Substitutions in a nanobody designed against TFB5

The target was general transcription and DNA repair factor IIH subunit TFB5 from Microstromatales incertae sedis.

Target sequence: MRAIRSTLLTCDAALKQLLLSLEESRPNNARFVIEDLDETHLLVDSSMVDEIRSLLQEELDKNSWSLQEGA

Starting nanobody, numbered sequentially: QVQLVESGGGLVQAGGSLRLSCAASGFTVSDVTMAWYRQAPGKEREWVAAIVSDDDSTKYADSVKGRFTISRDNAKNTVYLQMNSLKPEDTAVYYCYVLADEKYWGQGTQVTVSA

All structures and effects on binding reported here came from computation, not from experiment.

The first mutant, p.Asp54Ala/p.Asp101Asn, replaced two nanobody aspartates: Asp54 in CDR2, salt-bridged to target Arg5, and Asp101 in CDR3, salt-bridged to target Arg2. Predicted affinity was essentially unchanged, and the starting design remained the parent. Ala54 hydrogen-bonded to Arg5 through its backbone, while Asn101 bonded to the Arg2 backbone and touched target Ile4, perhaps offsetting the lost charge pairs.

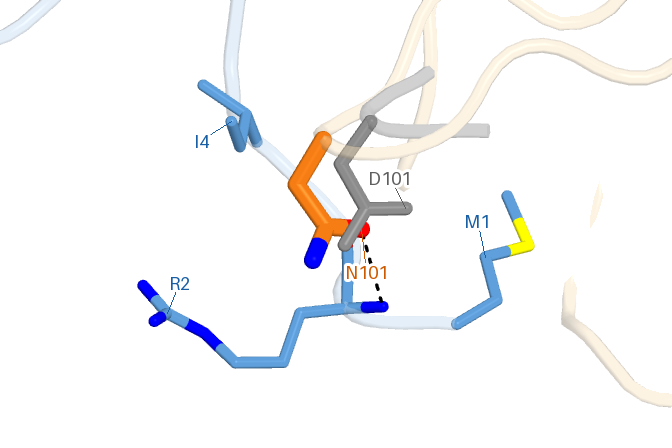
The p.Asp101Asn swap, with the old side chain in gray, the new one in orange and target Met1, Arg2 and Ile4 in blue. Throughout, dashed lines are the polar contacts of just the one model drawn; the text counts only contacts that most of the models share.

In CDR3, p.Tyr97Lys replaced a tyrosine that hydrogen-bonded to Glu35 on a target strand. Predicted affinity increased greatly, and this mutant became the parent. Lys97 formed a salt bridge with Glu35, suggesting that the carboxylate preferred a charged partner to a hydroxyl. Nanobody Tyr37 also gained a hydrogen bond to Glu35, and nanobody Ser53 bonded to target Ile4 and Ser6.

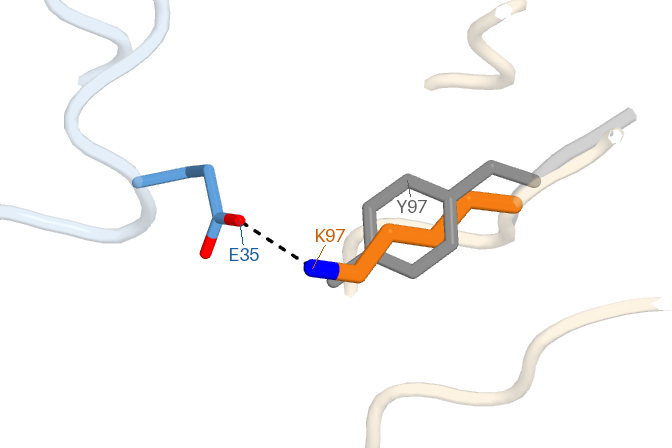
The p.Tyr97Lys swap beside target Glu35.

The mutant p.Asp54Arg/p.Lys103Asp reversed the charges of Asp54, paired with target Arg5, and CDR3 Lys103, which contacted target Ile34 and paired with Glu35. It was strongly disfavored by the calculation. Arg54 only grazed target Ala3, and Asp103 placed a negative charge near Glu35. Lost salt bridges and repulsion probably both contributed.

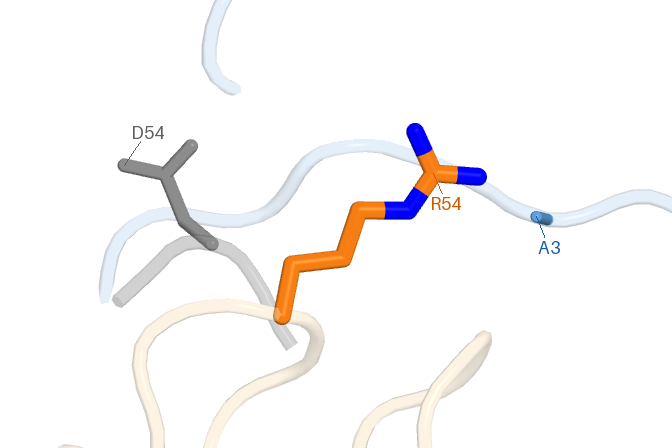
The p.Asp54Arg swap near target Ala3, with the old binder laid onto the new pose.

Next, p.Ser53Asn/p.Leu99Phe changed a CDR2 serine hydrogen-bonded to target Ile4 and Ser6, and a CDR3 leucine resting against target Glu35 and Leu43. The modelled interaction got stronger, and both swaps were carried forward. Asn53 bonded to the backbone of Ile4 and Ser6. Phe99 kept the leucine's contacts and reached target Ile34, plausibly covering more hydrophobic strand surface, although its own contribution was not isolated.

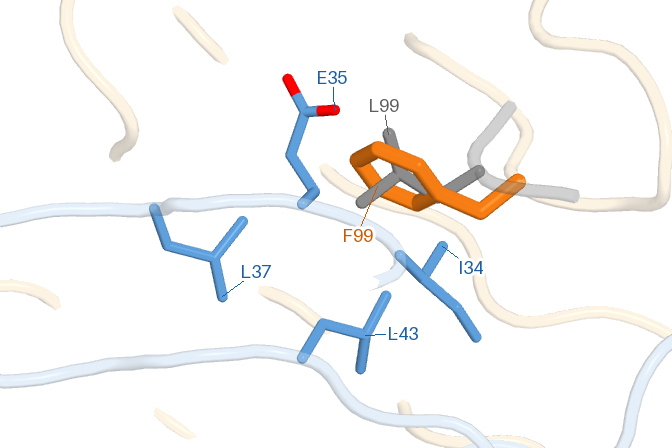
The p.Leu99Phe swap among target Ile34, Glu35, Leu37 and Leu43.

In p.Asp54Tyr/p.Phe99Arg, the partner of target Arg5 was exchanged along with the ring lying on target Ile34, Glu35 and Leu43. The pair was predicted to destabilize the complex severely. The nanobody could not be placed reliably, so no new contacts could be assigned. A charged arginine may have been ill suited to the largely hydrophobic site of Phe99.

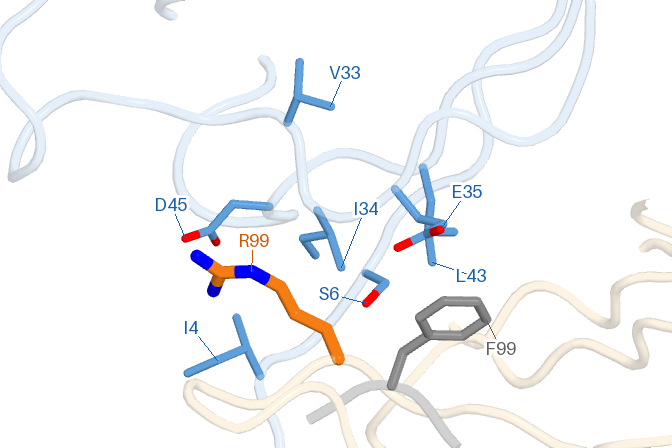
The p.Phe99Arg swap, with target residues including Ile34, Glu35 and Leu43.

The swaps in p.Asp31His/p.Lys97Arg involved a CDR1 aspartate that scarcely reached target Ala3 and the lysine paired with target Glu35. This mutant was favored by the calculation and became the parent. His31 remained peripheral and Arg97 kept the salt bridge, so the contacts did not explain the gain. Arginine's guanidinium group may have fitted the carboxylate better, but either swap could have been responsible.

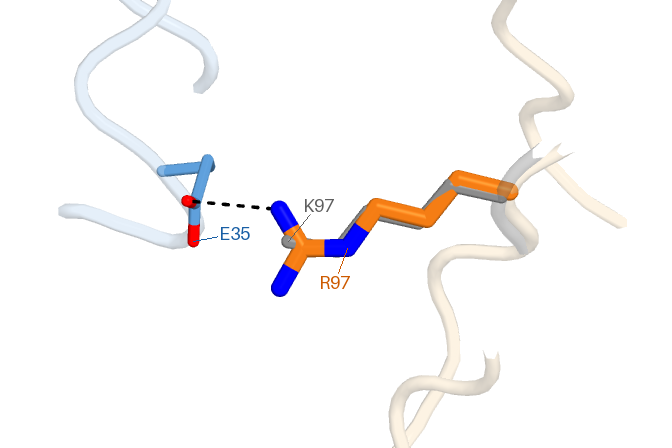
The p.Lys97Arg swap beside target Glu35.

With p.Asn53Ala/p.Arg97Tyr, the changes fell on the asparagine bonded to the backbone of target Ile4 and Ser6 and the arginine paired with target Glu35. Predicted affinity decreased sharply. Neither new residue held a stable contact with the target, consistent with the loss of polar anchors in both CDR2 and CDR3.

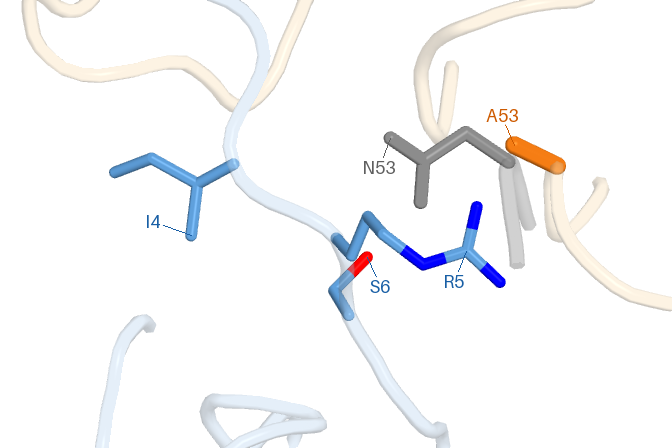
The p.Asn53Ala swap alongside target Ile4, Arg5 and Ser6.

In CDR1, p.Thr33Phe enlarged a residue that sat against target Leu43. The modelled interaction became much weaker. Phe33 touched target Ser6 and Leu8 as well as Leu43, but nanobody Val52 lost contact with Leu8 and Asn53 lost its bonds to the target backbone. The ring probably crowded CDR2 out of position.

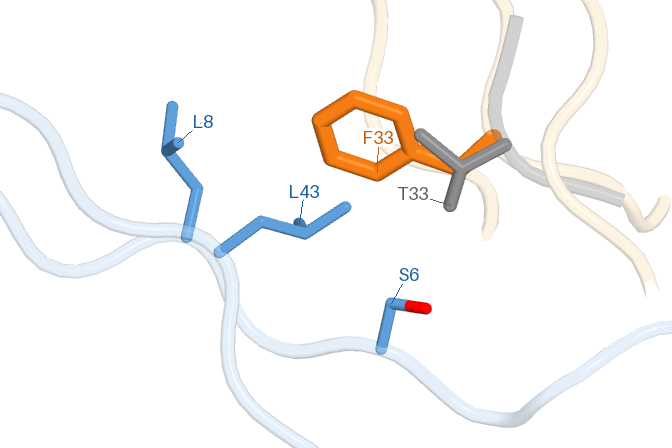
The p.Thr33Phe swap with target Ser6, Leu8 and Leu43.

The single swap p.Asp101Pro replaced a residue that touched target Met1 and held Arg2 through a salt bridge and backbone hydrogen bonds. It was expected to reduce affinity substantially. Pro101 contacted only target Ile4, and nanobody Lys103 disengaged from target Ile34. Proline lacks an amide hydrogen and constrains the backbone, which likely prevented CDR3 from pairing with the target's N-terminal loop.

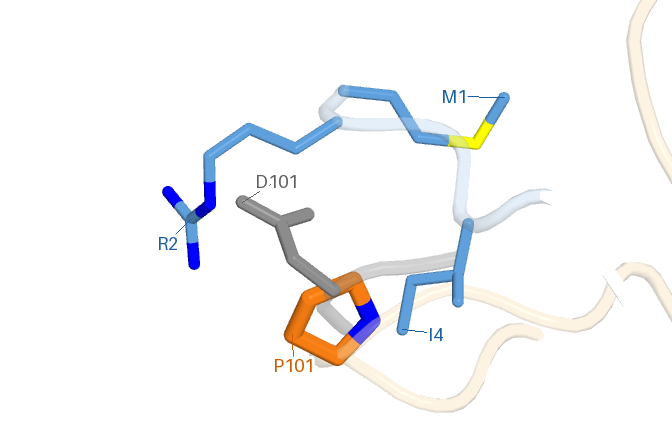
The p.Asp101Pro swap near target Met1, Arg2 and Ile4.

Two valines were exchanged in p.Val32Met/p.Val52Ile, one in CDR1 against target Ala3 and one in CDR2 against target Leu8. The calculation strongly disfavored the mutant. Both contacts persisted, and Met32 additionally reached target Met1 and Ile52 target Ser6, but nanobody Lys103 lost its hold on target Ile34. The added bulk may have shifted the fit, though the contacts did not clearly explain so large an effect.

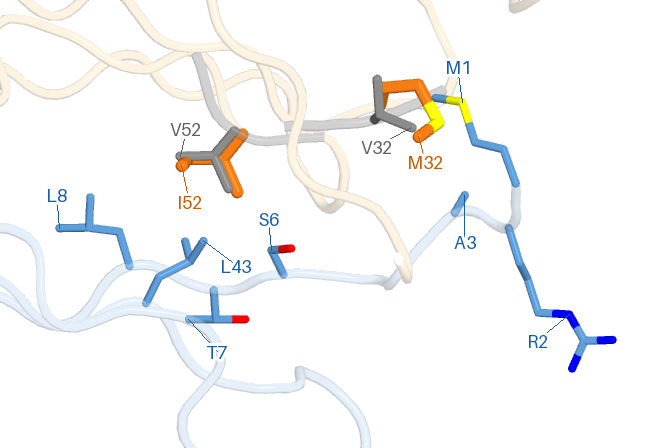
The p.Val32Met/p.Val52Ile swaps, with target residues including Met1, Ala3, Ser6 and Leu8.

The mutant p.Arg97Glu/p.Val98Ala altered CDR3 neighbors that paired with target Glu35 and lay against target Met1, respectively. Predicted affinity decreased. Glu97 brought a like charge close to Glu35, and Ala98 hardly reached Met1. Nanobody Tyr37 and Arg45 gained a hydrogen bond and a salt bridge to Glu35, which may have cushioned the loss.

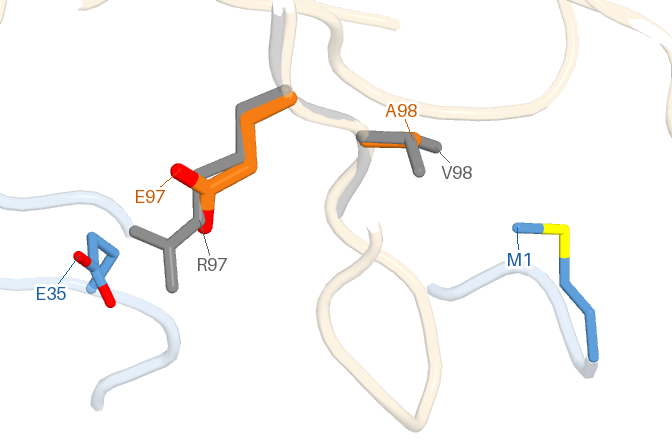
The p.Arg97Glu/p.Val98Ala swaps with target Met1 and Glu35.

In p.Lys59Ile/p.Phe99His, a CDR2 lysine lying against target Leu8 was changed together with the phenylalanine covering target Ile34, Glu35 and Leu43. A large destabilization of the complex was predicted, and the pose was too uncertain to interpret. As with the Arg99 mutant, greater polarity at position 99 was a plausible cause, but a second swap was present in both cases.

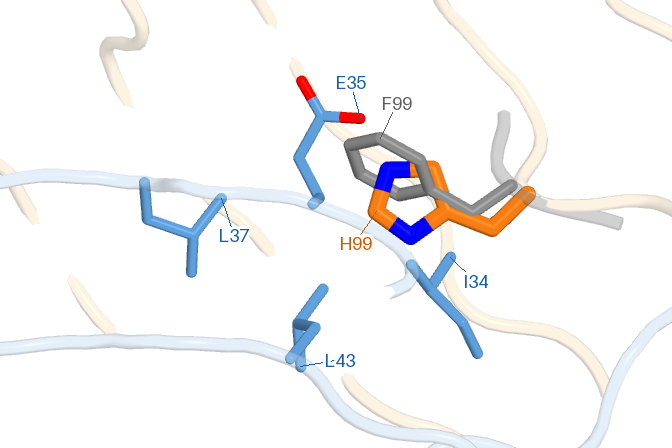
The p.Phe99His swap among target Ile34, Glu35, Leu37 and Leu43.

The reversion p.Asn53Ser shortened the side chain that bonded to the backbone of target Ile4 and Ser6. The modelled interaction got weaker. Ser53 now only brushed target residues 4 to 6. Serine had formed hydrogen bonds there in an earlier parent, but in this background the longer amide apparently reached the backbone more reliably.

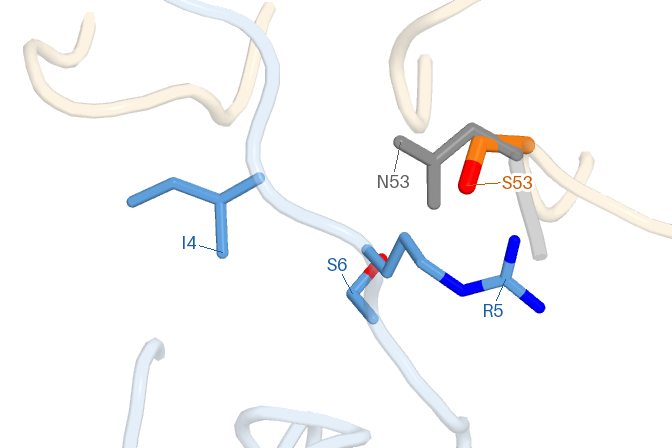
The p.Asn53Ser swap alongside target Ile4, Arg5 and Ser6.

Within CDR3, p.Ala100Asn/p.Asp101Tyr replaced an alanine touching target Met1 and the aspartate bonded to target Arg2. These swaps were expected to reduce affinity greatly. Asn100 contacted target Ile4 instead, while Tyr101 lay against Arg2 without hydrogen bonds or a salt bridge. Nanobody Phe99 also lost target Ile34, suggesting that the larger residues displaced the loop.

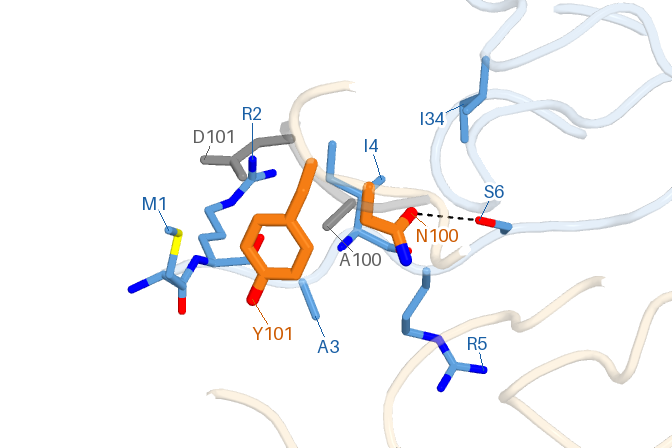
The p.Ala100Asn/p.Asp101Tyr swaps, with target residues including Met1, Arg2, Ile4 and Ile34.

The mutant p.Asn53Ile/p.Asp101Arg changed residues that bonded to the target backbone, the first at Ile4 and Ser6 and the second at Arg2. There was a steep decrease in predicted affinity. Ile53, whose side chain cannot hydrogen-bond, rested against target Arg5, and Arg101 touched Ile4 with its charge close to Arg2. Missing hydrogen bonds and repulsion were the likely causes.

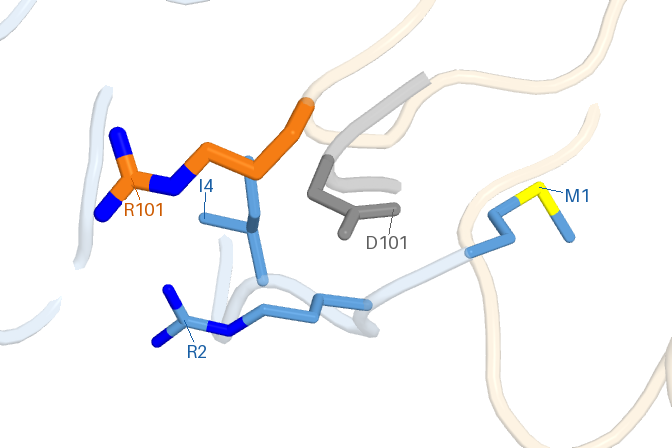
The p.Asp101Arg swap near target Met1, Arg2 and Ile4.

In p.Asp101Ser/p.Glu102Ala, the partner of target Arg2 was replaced along with a CDR3 glutamate that only skimmed target Met1. Predicted affinity stayed about level, and the parent was retained. Ser101 kept the hydrogen bonds to the Arg2 backbone without the salt bridge, and Ala102 remained marginal. Together with the Asn101 mutant, this suggested that backbone pairing mattered more here than negative charge.

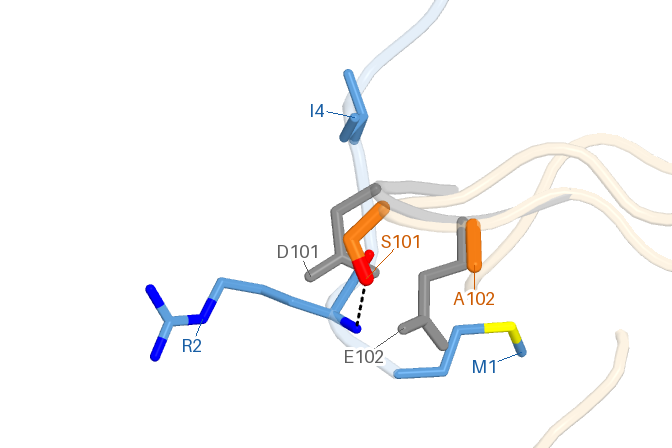
The p.Asp101Ser/p.Glu102Ala swaps near target Met1, Arg2 and Ile4.

The best design overall was p.Asp31His/p.Ser53Asn/p.Tyr97Arg/p.Leu99Phe, which had a confidently modelled interface and much higher predicted affinity than the starting nanobody.

Final sequence: QVQLVESGGGLVQAGGSLRLSCAASGFTVSHVTMAWYRQAPGKEREWVAAIVNDDDSTKYADSVKGRFTISRDNAKNTVYLQMNSLKPEDTAVYYCRVFADEKYWGQGTQVTVSA

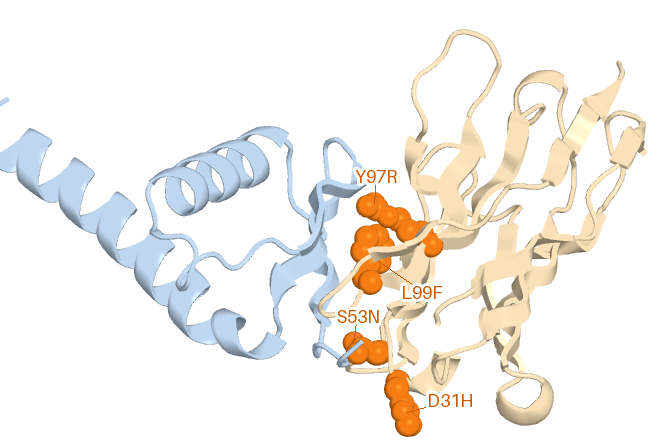
The whole final complex, with the target in pale blue, the nanobody in pale orange and side chains that differ from the start as orange spheres.

Taken together, the predictions favored a binder that met target Glu35 with positive charge, from arginine or lysine at position 97 alongside Lys103. They also favored hydrogen bonds to the target's N-terminal backbone, from Asn53 and from a small polar residue at position 101, where aspartate, asparagine and serine all appeared acceptable. A hydrophobic residue at position 99 suited the surface around target Ile34 and Leu43. In the final model, nanobody Phe27, Val98, Ala100 and Tyr104 gathered around target Met1, while framework Trp47, which was never varied, lay against target Leu37, Asp38 and His41.

The calculation disfavored phenylalanine at binder position 33 and proline at 101. Paired swaps argued, less directly, against acidic residues facing target Glu35, arginine at binder positions 54 or 101, polar residues at 99, and added bulk at 32, 52, 100 or 101. Larger side chains that touched more of the target brought no predicted benefit when existing hydrogen bonds to its backbone were lost.